The target is a PAS domain S-box protein from Spelaeibacter cavernicola.

Target sequence: MGRRGGGESMLQSGIDPGQSGEGTRPGTEDIYSSLIERLDLAVAVTNIEGEFVSLNHAFADLLGFTVNEARRYLPSDIVHPDCRHDLERETQQLIDGTVDTVTTYRKLVRRDGTVLHARVHKTIARRGPATVIMTVFDDFTDVVWEYPQIADRGLS

Starting minibinder sequence: MKRIKFSDLSLEGFKAFLKEMIKNLYKLLKEHDSSERGRKLLSNLDIIDDVVEDIDDSDVSPDDIRFLYLLLDAIFWKIKFHFLDKKNRLQ

Predicted structure:
């Protein structure tokens, strides 16, 4: 807690053990959180237990949540129920080292209950107890629109 | 493009590798700066480039470097998917 002794010395009282004025700087989590907040890429970072460690506004906006709302959910809550087993399998493959990346298509559920089709690129960063999985999301709706027309022209 | 093991690089070697990736990504994206998707990817690349330029003044861990690499790789993946495959199909 931010308890200051006040009895030691005025020089000592300039130090706040609560440490709330300054965000954690370079070293680990601050770089991740600070950086992804500035990006237009929809990014979410989870721990190996499947909980969000970080996510940015682009990810939250994609699904119609605020960032604070999105943090209260698990990835399994946001992934369409039909895809939950795939999510579990992919996560285990990343954790056990079978693969270091997964690129796949994923149905997500927006805040209003509608389904978003996304393409996801997942990569694991193994750090022992701080192992995380980074997921980048791309709106599949735009891609599906472009790809059927491109496929028709390519075959022609 | 070379595949590397992050545990095998010094900080200076890894910073040089990231800078080379960034230069190559800028080269690829300059052909697409008239599209909204291309401009958004360029804007994201600018942000990552600034962070990479600051590496030597901070106590940067191998995991920070790995994270930066993964973001750059994701940008390359988007370029390949949205721009390069389309170009190949016009044959």
């Amino acid at each position: 807690m931010g308890r200051r002794g006040g009895g030691e010395s005025m020089l000592q009282s300039g130090i706040d053990p609560g440490q709330s004025g300054e965000g954690t700087r370079p070293g680990t989590e601050d770089i991740y959180s600070s950086l992804i907040e500035r990006l237009d890429l929809a990014v979410a970072v989870t721990n190996i237990e499947g909980e969000f460690v970080s996510l940015n506004h682009a990810f939250a906006d994609l699904l119609g949540f605020t960032v604070n709302e999105a943090r209260r959910y698990l990835p399994s809550d946001i992934v369409h129920p039909d895809c939950r087993h795939d999510l579990e399998r992919e996560t285990q493959q990343l954790i056990d080292g079978t693969v270091d990346t997964v690129t796949t298509y994923r149905k997500l559920v927006r805040r209003d209950g509608t389904v978003l089709h996304a393409r996801v690129h997942k990569t694991i960063a193994r750090r022992g107890p701080a192992t995380v999985i980074m997921t980048v999301f791309d709106d599949f709706t735009d891609v599906v629109w472009e790809y059927p027309q491109i496929a028709d022209r390519g075959l022609s | 493009m070379k595949r590397i093991k992050f545990s095998d690089l010094s900080l200076e070697g890894f910073k040089a590798f990231l800078k080379e990736m960034i230069k190559n990504l800028y080269k690829l994206l300059k052909e697409h700066d008239s599209s909204e998707r291309g401009r958004k990817l360029l804007s994201n690349l600018d942000i990552i480039d600034d962070v990479v330029e600051d590496i030597d003044d901070s106590d940067v861990s191998p995991d920070d470097i790995r994270f930066l690499y993964l973001l750059l790789d994701a940008i390359f993946w988007k370029i390949k998917f949205h721009f390069l495959d389309k170009k190949n199909r016009l044959q």

All structures and binding effects here are predictions; none has been measured.

Problem: Is the binder with Asn44Asp predicted to bind more tightly or more loosely than the baseline, for now the starting design?

Solution: More tightly. Both side chains, in the binder's second helix, rest against the target's Leu39 and Asp40 and hydrogen-bond to the Asp40 backbone. Aspartate adds a bond to the target's Leu41 backbone. A carboxylate readily accepts bonds from backbone amides, which may outweigh repulsion from Asp40. This candidate becomes the baseline.

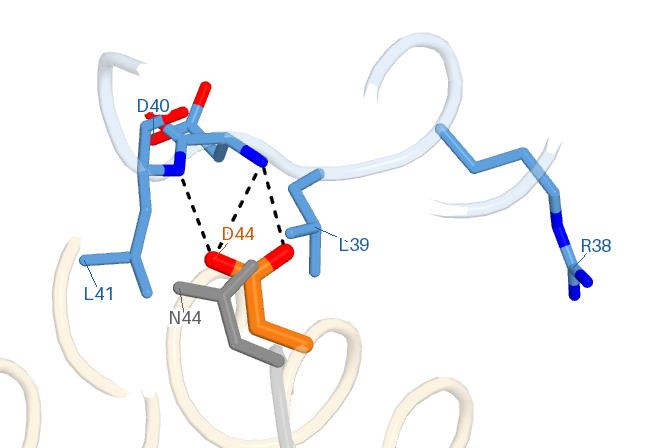
Asn44Asp, with the old side chain gray, the new one orange, and target residues Arg38 to Leu41 blue. In every panel, a dashed line is a polar contact in that particular model; the text goes by what most predictions agree on, which may be fewer bonds.

Problem: Would adding Lys2Glu and Arg66Tyr improve predicted binding?

Solution: Yes, an improvement. Loop position 2 makes no lasting contact either way. In the third helix, Arg66 grazes the target's Asp100, Thr123 and Ile124, and tyrosine grazes only Ile124. The gain may be indirect: the binder shifts, and its Arg37 pairs with target Asp138. Neither mutation can be credited alone, and both join the baseline.

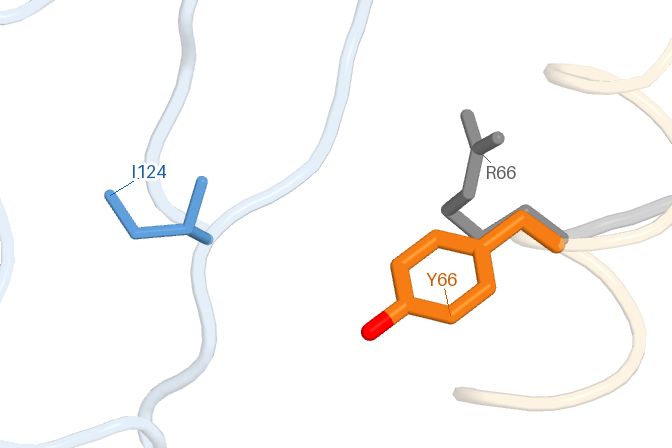
Arg66Tyr near target Ile124, with the old binder overlaid on the new pose.

Problem: Are Arg3Glu and Trp77Tyr likely to harm binding?

Solution: Yes, they are predicted to be harmful. The binder's Arg3 loses its salt bridge to target Asp100. Trp77, in the third helix, spreads across the target's strand residues Thr103, Arg119, Val120, His121, Val136 and Asp138, whereas the smaller tyrosine keeps only His121. Either loss could contribute, and the baseline stays.

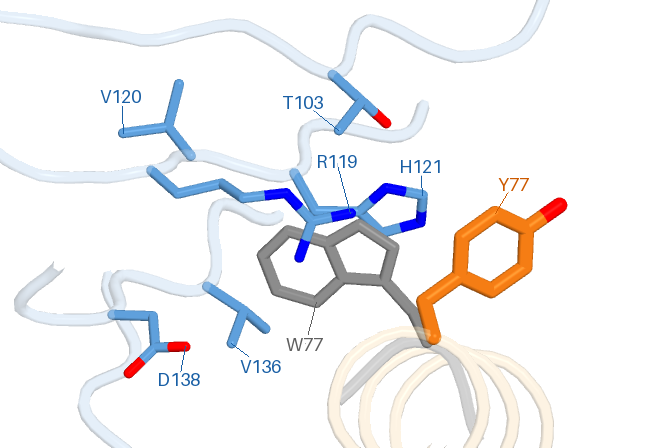
Trp77Tyr among target Thr103, Arg119, Val120, His121, Val136 and Asp138.

Problem: Does the candidate with Ile47Leu and Asp64Glu bind more tightly or more loosely in the model?

Solution: More loosely, so it is set aside. Leucine keeps the second helix's contacts with target Arg38 and Leu39. In the third helix, the longer glutamate moves from target Ile31 to Tyr32, and the binder's Asp63 leaves target Arg126. With new hydrophobic contacts appearing elsewhere, the cause is unclear.

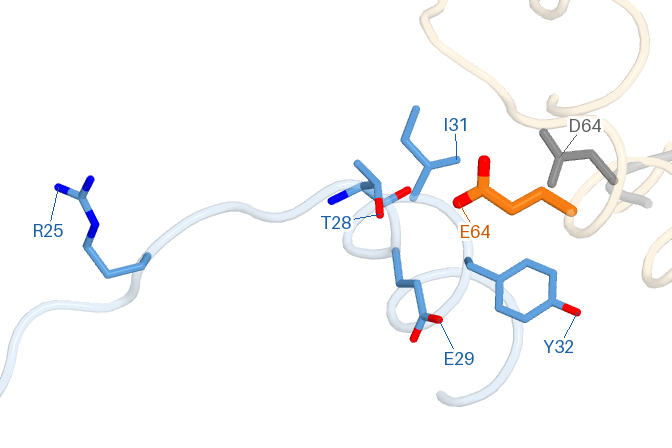
Asp64Glu near target Ile31 and Tyr32.

Problem: Would swapping the baseline for the Trp77Gln candidate improve predicted binding?

Solution: No, it is a setback. Glutamine merely brushes target Arg119, and the binder's Arg37 loses its salt bridge as the pose moves. This lone mutation suggests that the strand surface needs tryptophan's broad, flat ring, which the baseline retains.

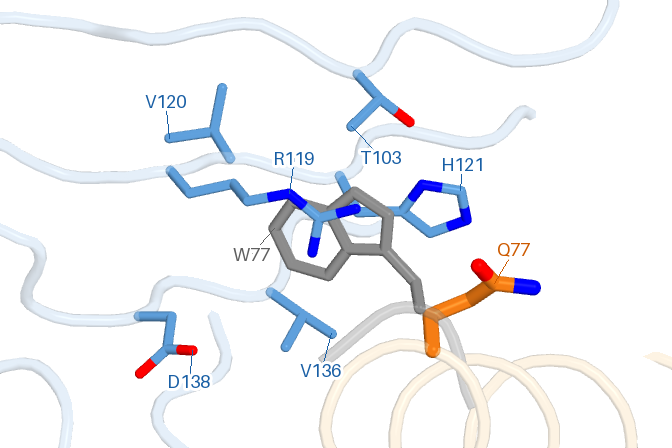
Trp77Gln facing target Arg119, His121 and neighboring strand residues.

Problem: Is the pair Leu70Val and Phe81Tyr expected to hurt binding?

Solution: Yes, it is predicted to hurt and is dropped. Both third-helix positions keep their target partners: Thr123 and Met134 for position 70, Arg119 and Phe140 for position 81. A shorter side chain or an added hydroxyl might fit less snugly, but the contacts do not settle it.

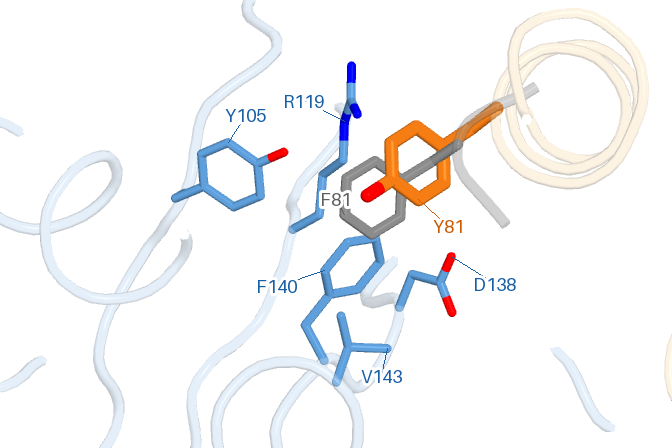
Phe81Tyr beside target Arg119 and Phe140.

Problem: With Trp77Gln and Phe81Tyr together, is predicted binding tighter or looser than the baseline's?

Solution: Looser, and the baseline holds. Tyr81 preserves phenylalanine's contacts, but Gln77 reaches only target His121, and the binder's Asp73 loses its hydrogen bond to that histidine. Since Trp77Gln is unfavorable alone, the missing ring could be explanation enough.

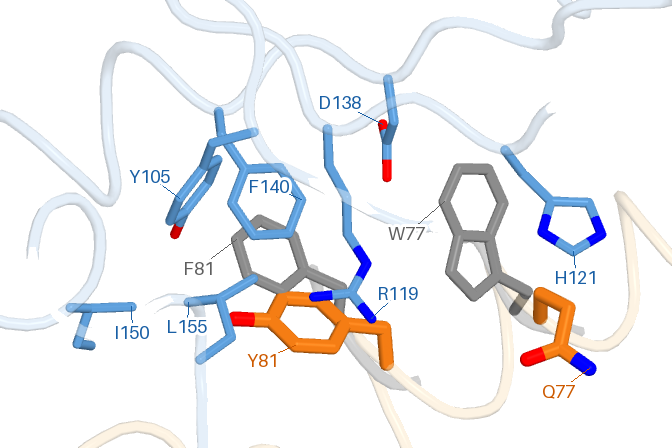
Trp77Gln and Phe81Tyr near target Arg119, His121 and Phe140.

Problem: Would Phe67Tyr with Ala74Glu be a predicted improvement?

Solution: No, a large setback, so neither is kept. In the third helix, Phe67 nestles against target Tyr32, Ile36 and Met134; tyrosine keeps only Met134 and picks up Arg127. Ala74 sits against target Val136. Glutamate stays there and bonds to target His121, while the binder's Asp73 loses that bond. Crowding a charge against valine is plausibly costly, though the mutations are not separated.

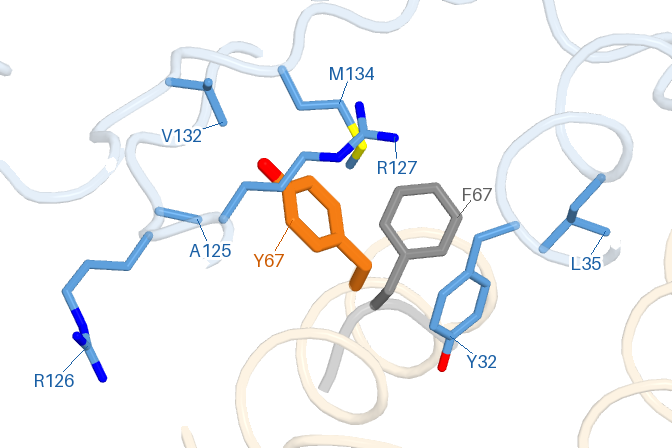
Phe67Tyr among target Tyr32, Arg127 and Met134.

Problem: Is Asp63His likely to harm binding?

Solution: No, it is predicted to be neutral, leaving the baseline unchanged. Asp63, in the third helix, has a backbone hydrogen bond with target Tyr32 and touches Arg126; histidine leans on Arg127 instead. The binder's Arg3 also loses its salt bridge, so these contacts appear replaceable.

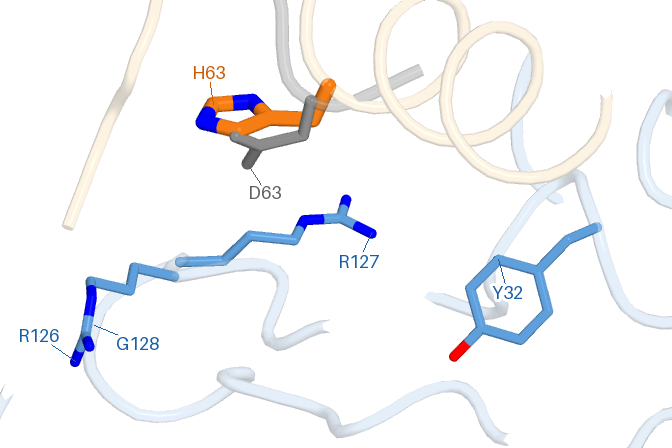
Asp63His near target Tyr32, Arg126 and Arg127.

Problem: Do Ile47Val and Lys86Arg tighten or loosen modelled binding?

Solution: Neither; it is about the same, and the baseline stays. Valine still meets target Arg38 and Leu39, suggesting that a smaller hydrophobic group suffices. Position 86, late in the third helix, has no persistent partner as either residue.

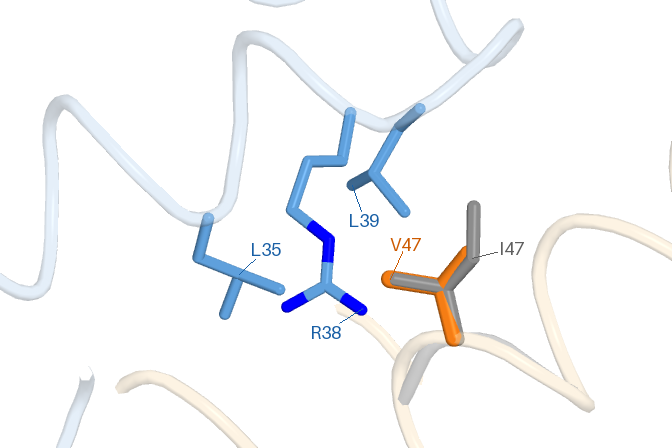
Ile47Val beside target Arg38 and Leu39, with the old binder overlaid on the new pose.

Problem: Would the Lys78His candidate improve on the baseline's predicted binding?

Solution: No, it is a step back and is discarded. Lys78, in the third helix, lies against target Leu41 and forms a salt bridge with Asp138. Histidine touches both but, being shorter and mostly uncharged, makes no bridge. That probably matters, although the binder's Asp73 also loses its hydrogen bond.

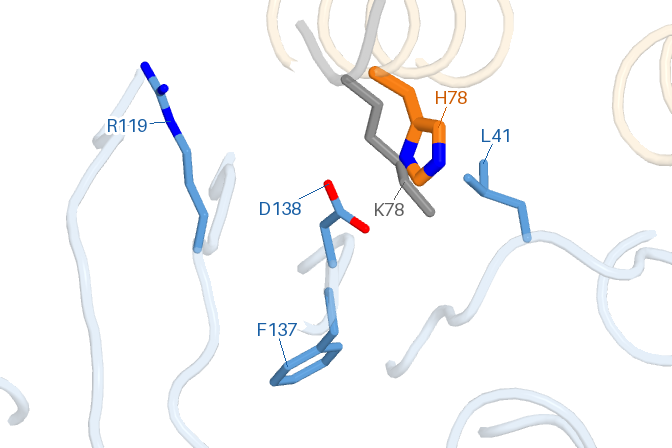
Lys78His beside target Leu41 and Asp138.

Problem: Are Asp63Ser and Lys78Glu expected to be harmful?

Solution: Yes, predicted binding weakens, so the baseline stands. Ser63 only skims target Tyr32 and Arg127. Glu78 keeps its contact with target Leu41 and pairs with Arg119, but puts negative charge beside Asp138. Since position 63 tolerates histidine, the charge reversal is the likelier cause.

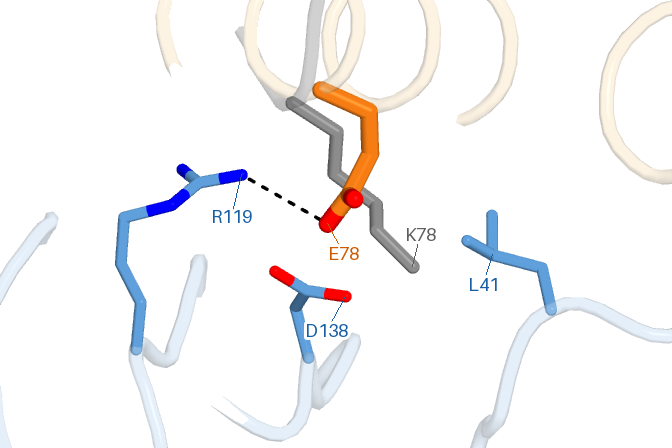
Lys78Glu among target Leu41, Arg119 and Asp138.

Problem: Is the candidate with Lys78Gly and Lys86Ala predicted to bind more tightly or more loosely?

Solution: Far more loosely, and it is not carried forward. Position 86 remains without a steady partner, while Gly78 gives up both target Leu41 and Asp138. Glycine also tends to destabilize helices, so position 78 probably accounts for most of the loss.

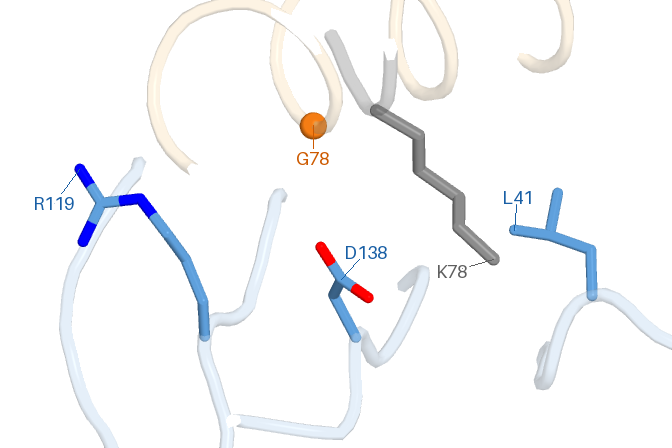
Lys78Gly facing target Leu41, Arg119 and Asp138.

Problem: Would adopting Ser61Lys improve predicted binding?

Solution: No, it is a lateral change and is not adopted. Neither side chain in this binder loop holds on to the target. The binder's Phe81 gains a contact with target Val143, to no evident benefit.

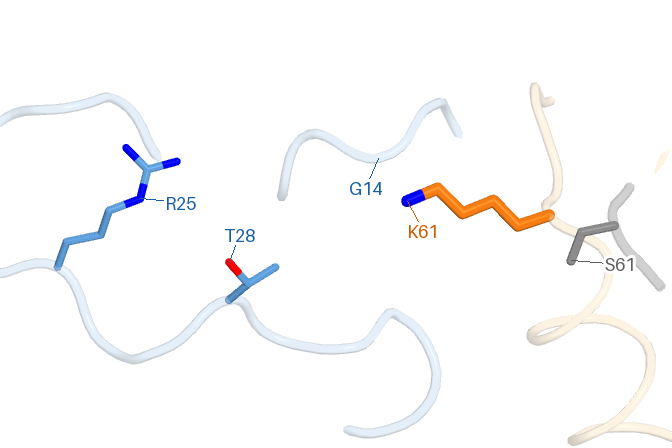
Ser61Lys with target Gly14, Arg25 and Thr28.

Problem: Are Phe67Asp and Leu90Phe likely to harm binding?

Solution: No, together they are predicted to be neutral, and the baseline remains. Asp67 keeps target Tyr32 but loses Ile36 and Met134. Near the binder's end, Phe90 meets target Tyr147 as leucine does. The aromatic pairing might offset the loss, or Phe67 may matter less than its contacts suggest.

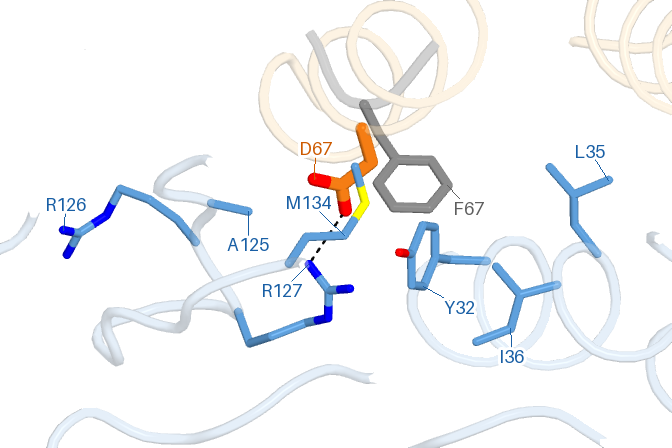
Phe67Asp near target Tyr32, Ile36 and Met134.

The best design carries Lys2Glu, Asn44Asp and Arg66Tyr. It is predicted to bind far better than the start, through a confidently modelled interface.

Final sequence: MERIKFSDLSLEGFKAFLKEMIKNLYKLLKEHDSSERGRKLLSDLDIIDDVVEDIDDSDVSPDDIYFLYLLLDAIFWKIKFHFLDKKNRLQ

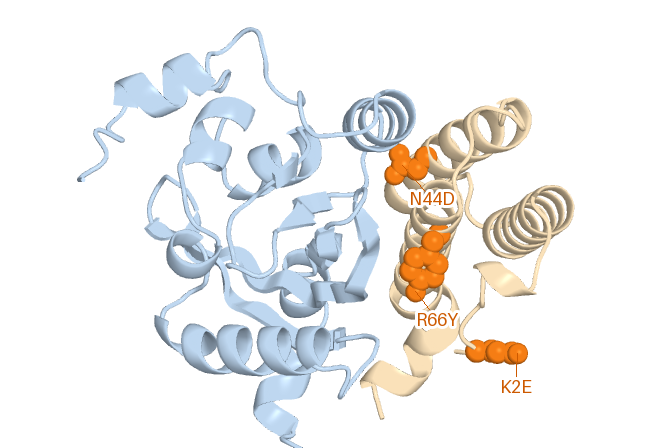
The final complex, with the target pale blue, the binder pale orange, and side chains differing from the start as orange spheres.

The predictions favor a binder whose third helix carries most of the interface. They favor tryptophan at binder position 77, covering the target's strands around Arg119 and His121, and lysine at 78, spanning target Leu41 and Asp138. In the second helix, they prefer aspartate at 44 to bond with the backbone of target Asp40 and Leu41.

More tentatively, they favor a small Ala74, with hydrophobic Leu70, Leu71 and Phe81 against target Met134, Leu39 and Phe140 respectively. Binder positions 61 and 63 appear tolerant, as may 47 and 86, while the evidence at 67 is mixed. The changes to avoid are shrinking Trp77, removing or reversing the charge of Lys78, and combining Tyr67 with Glu74.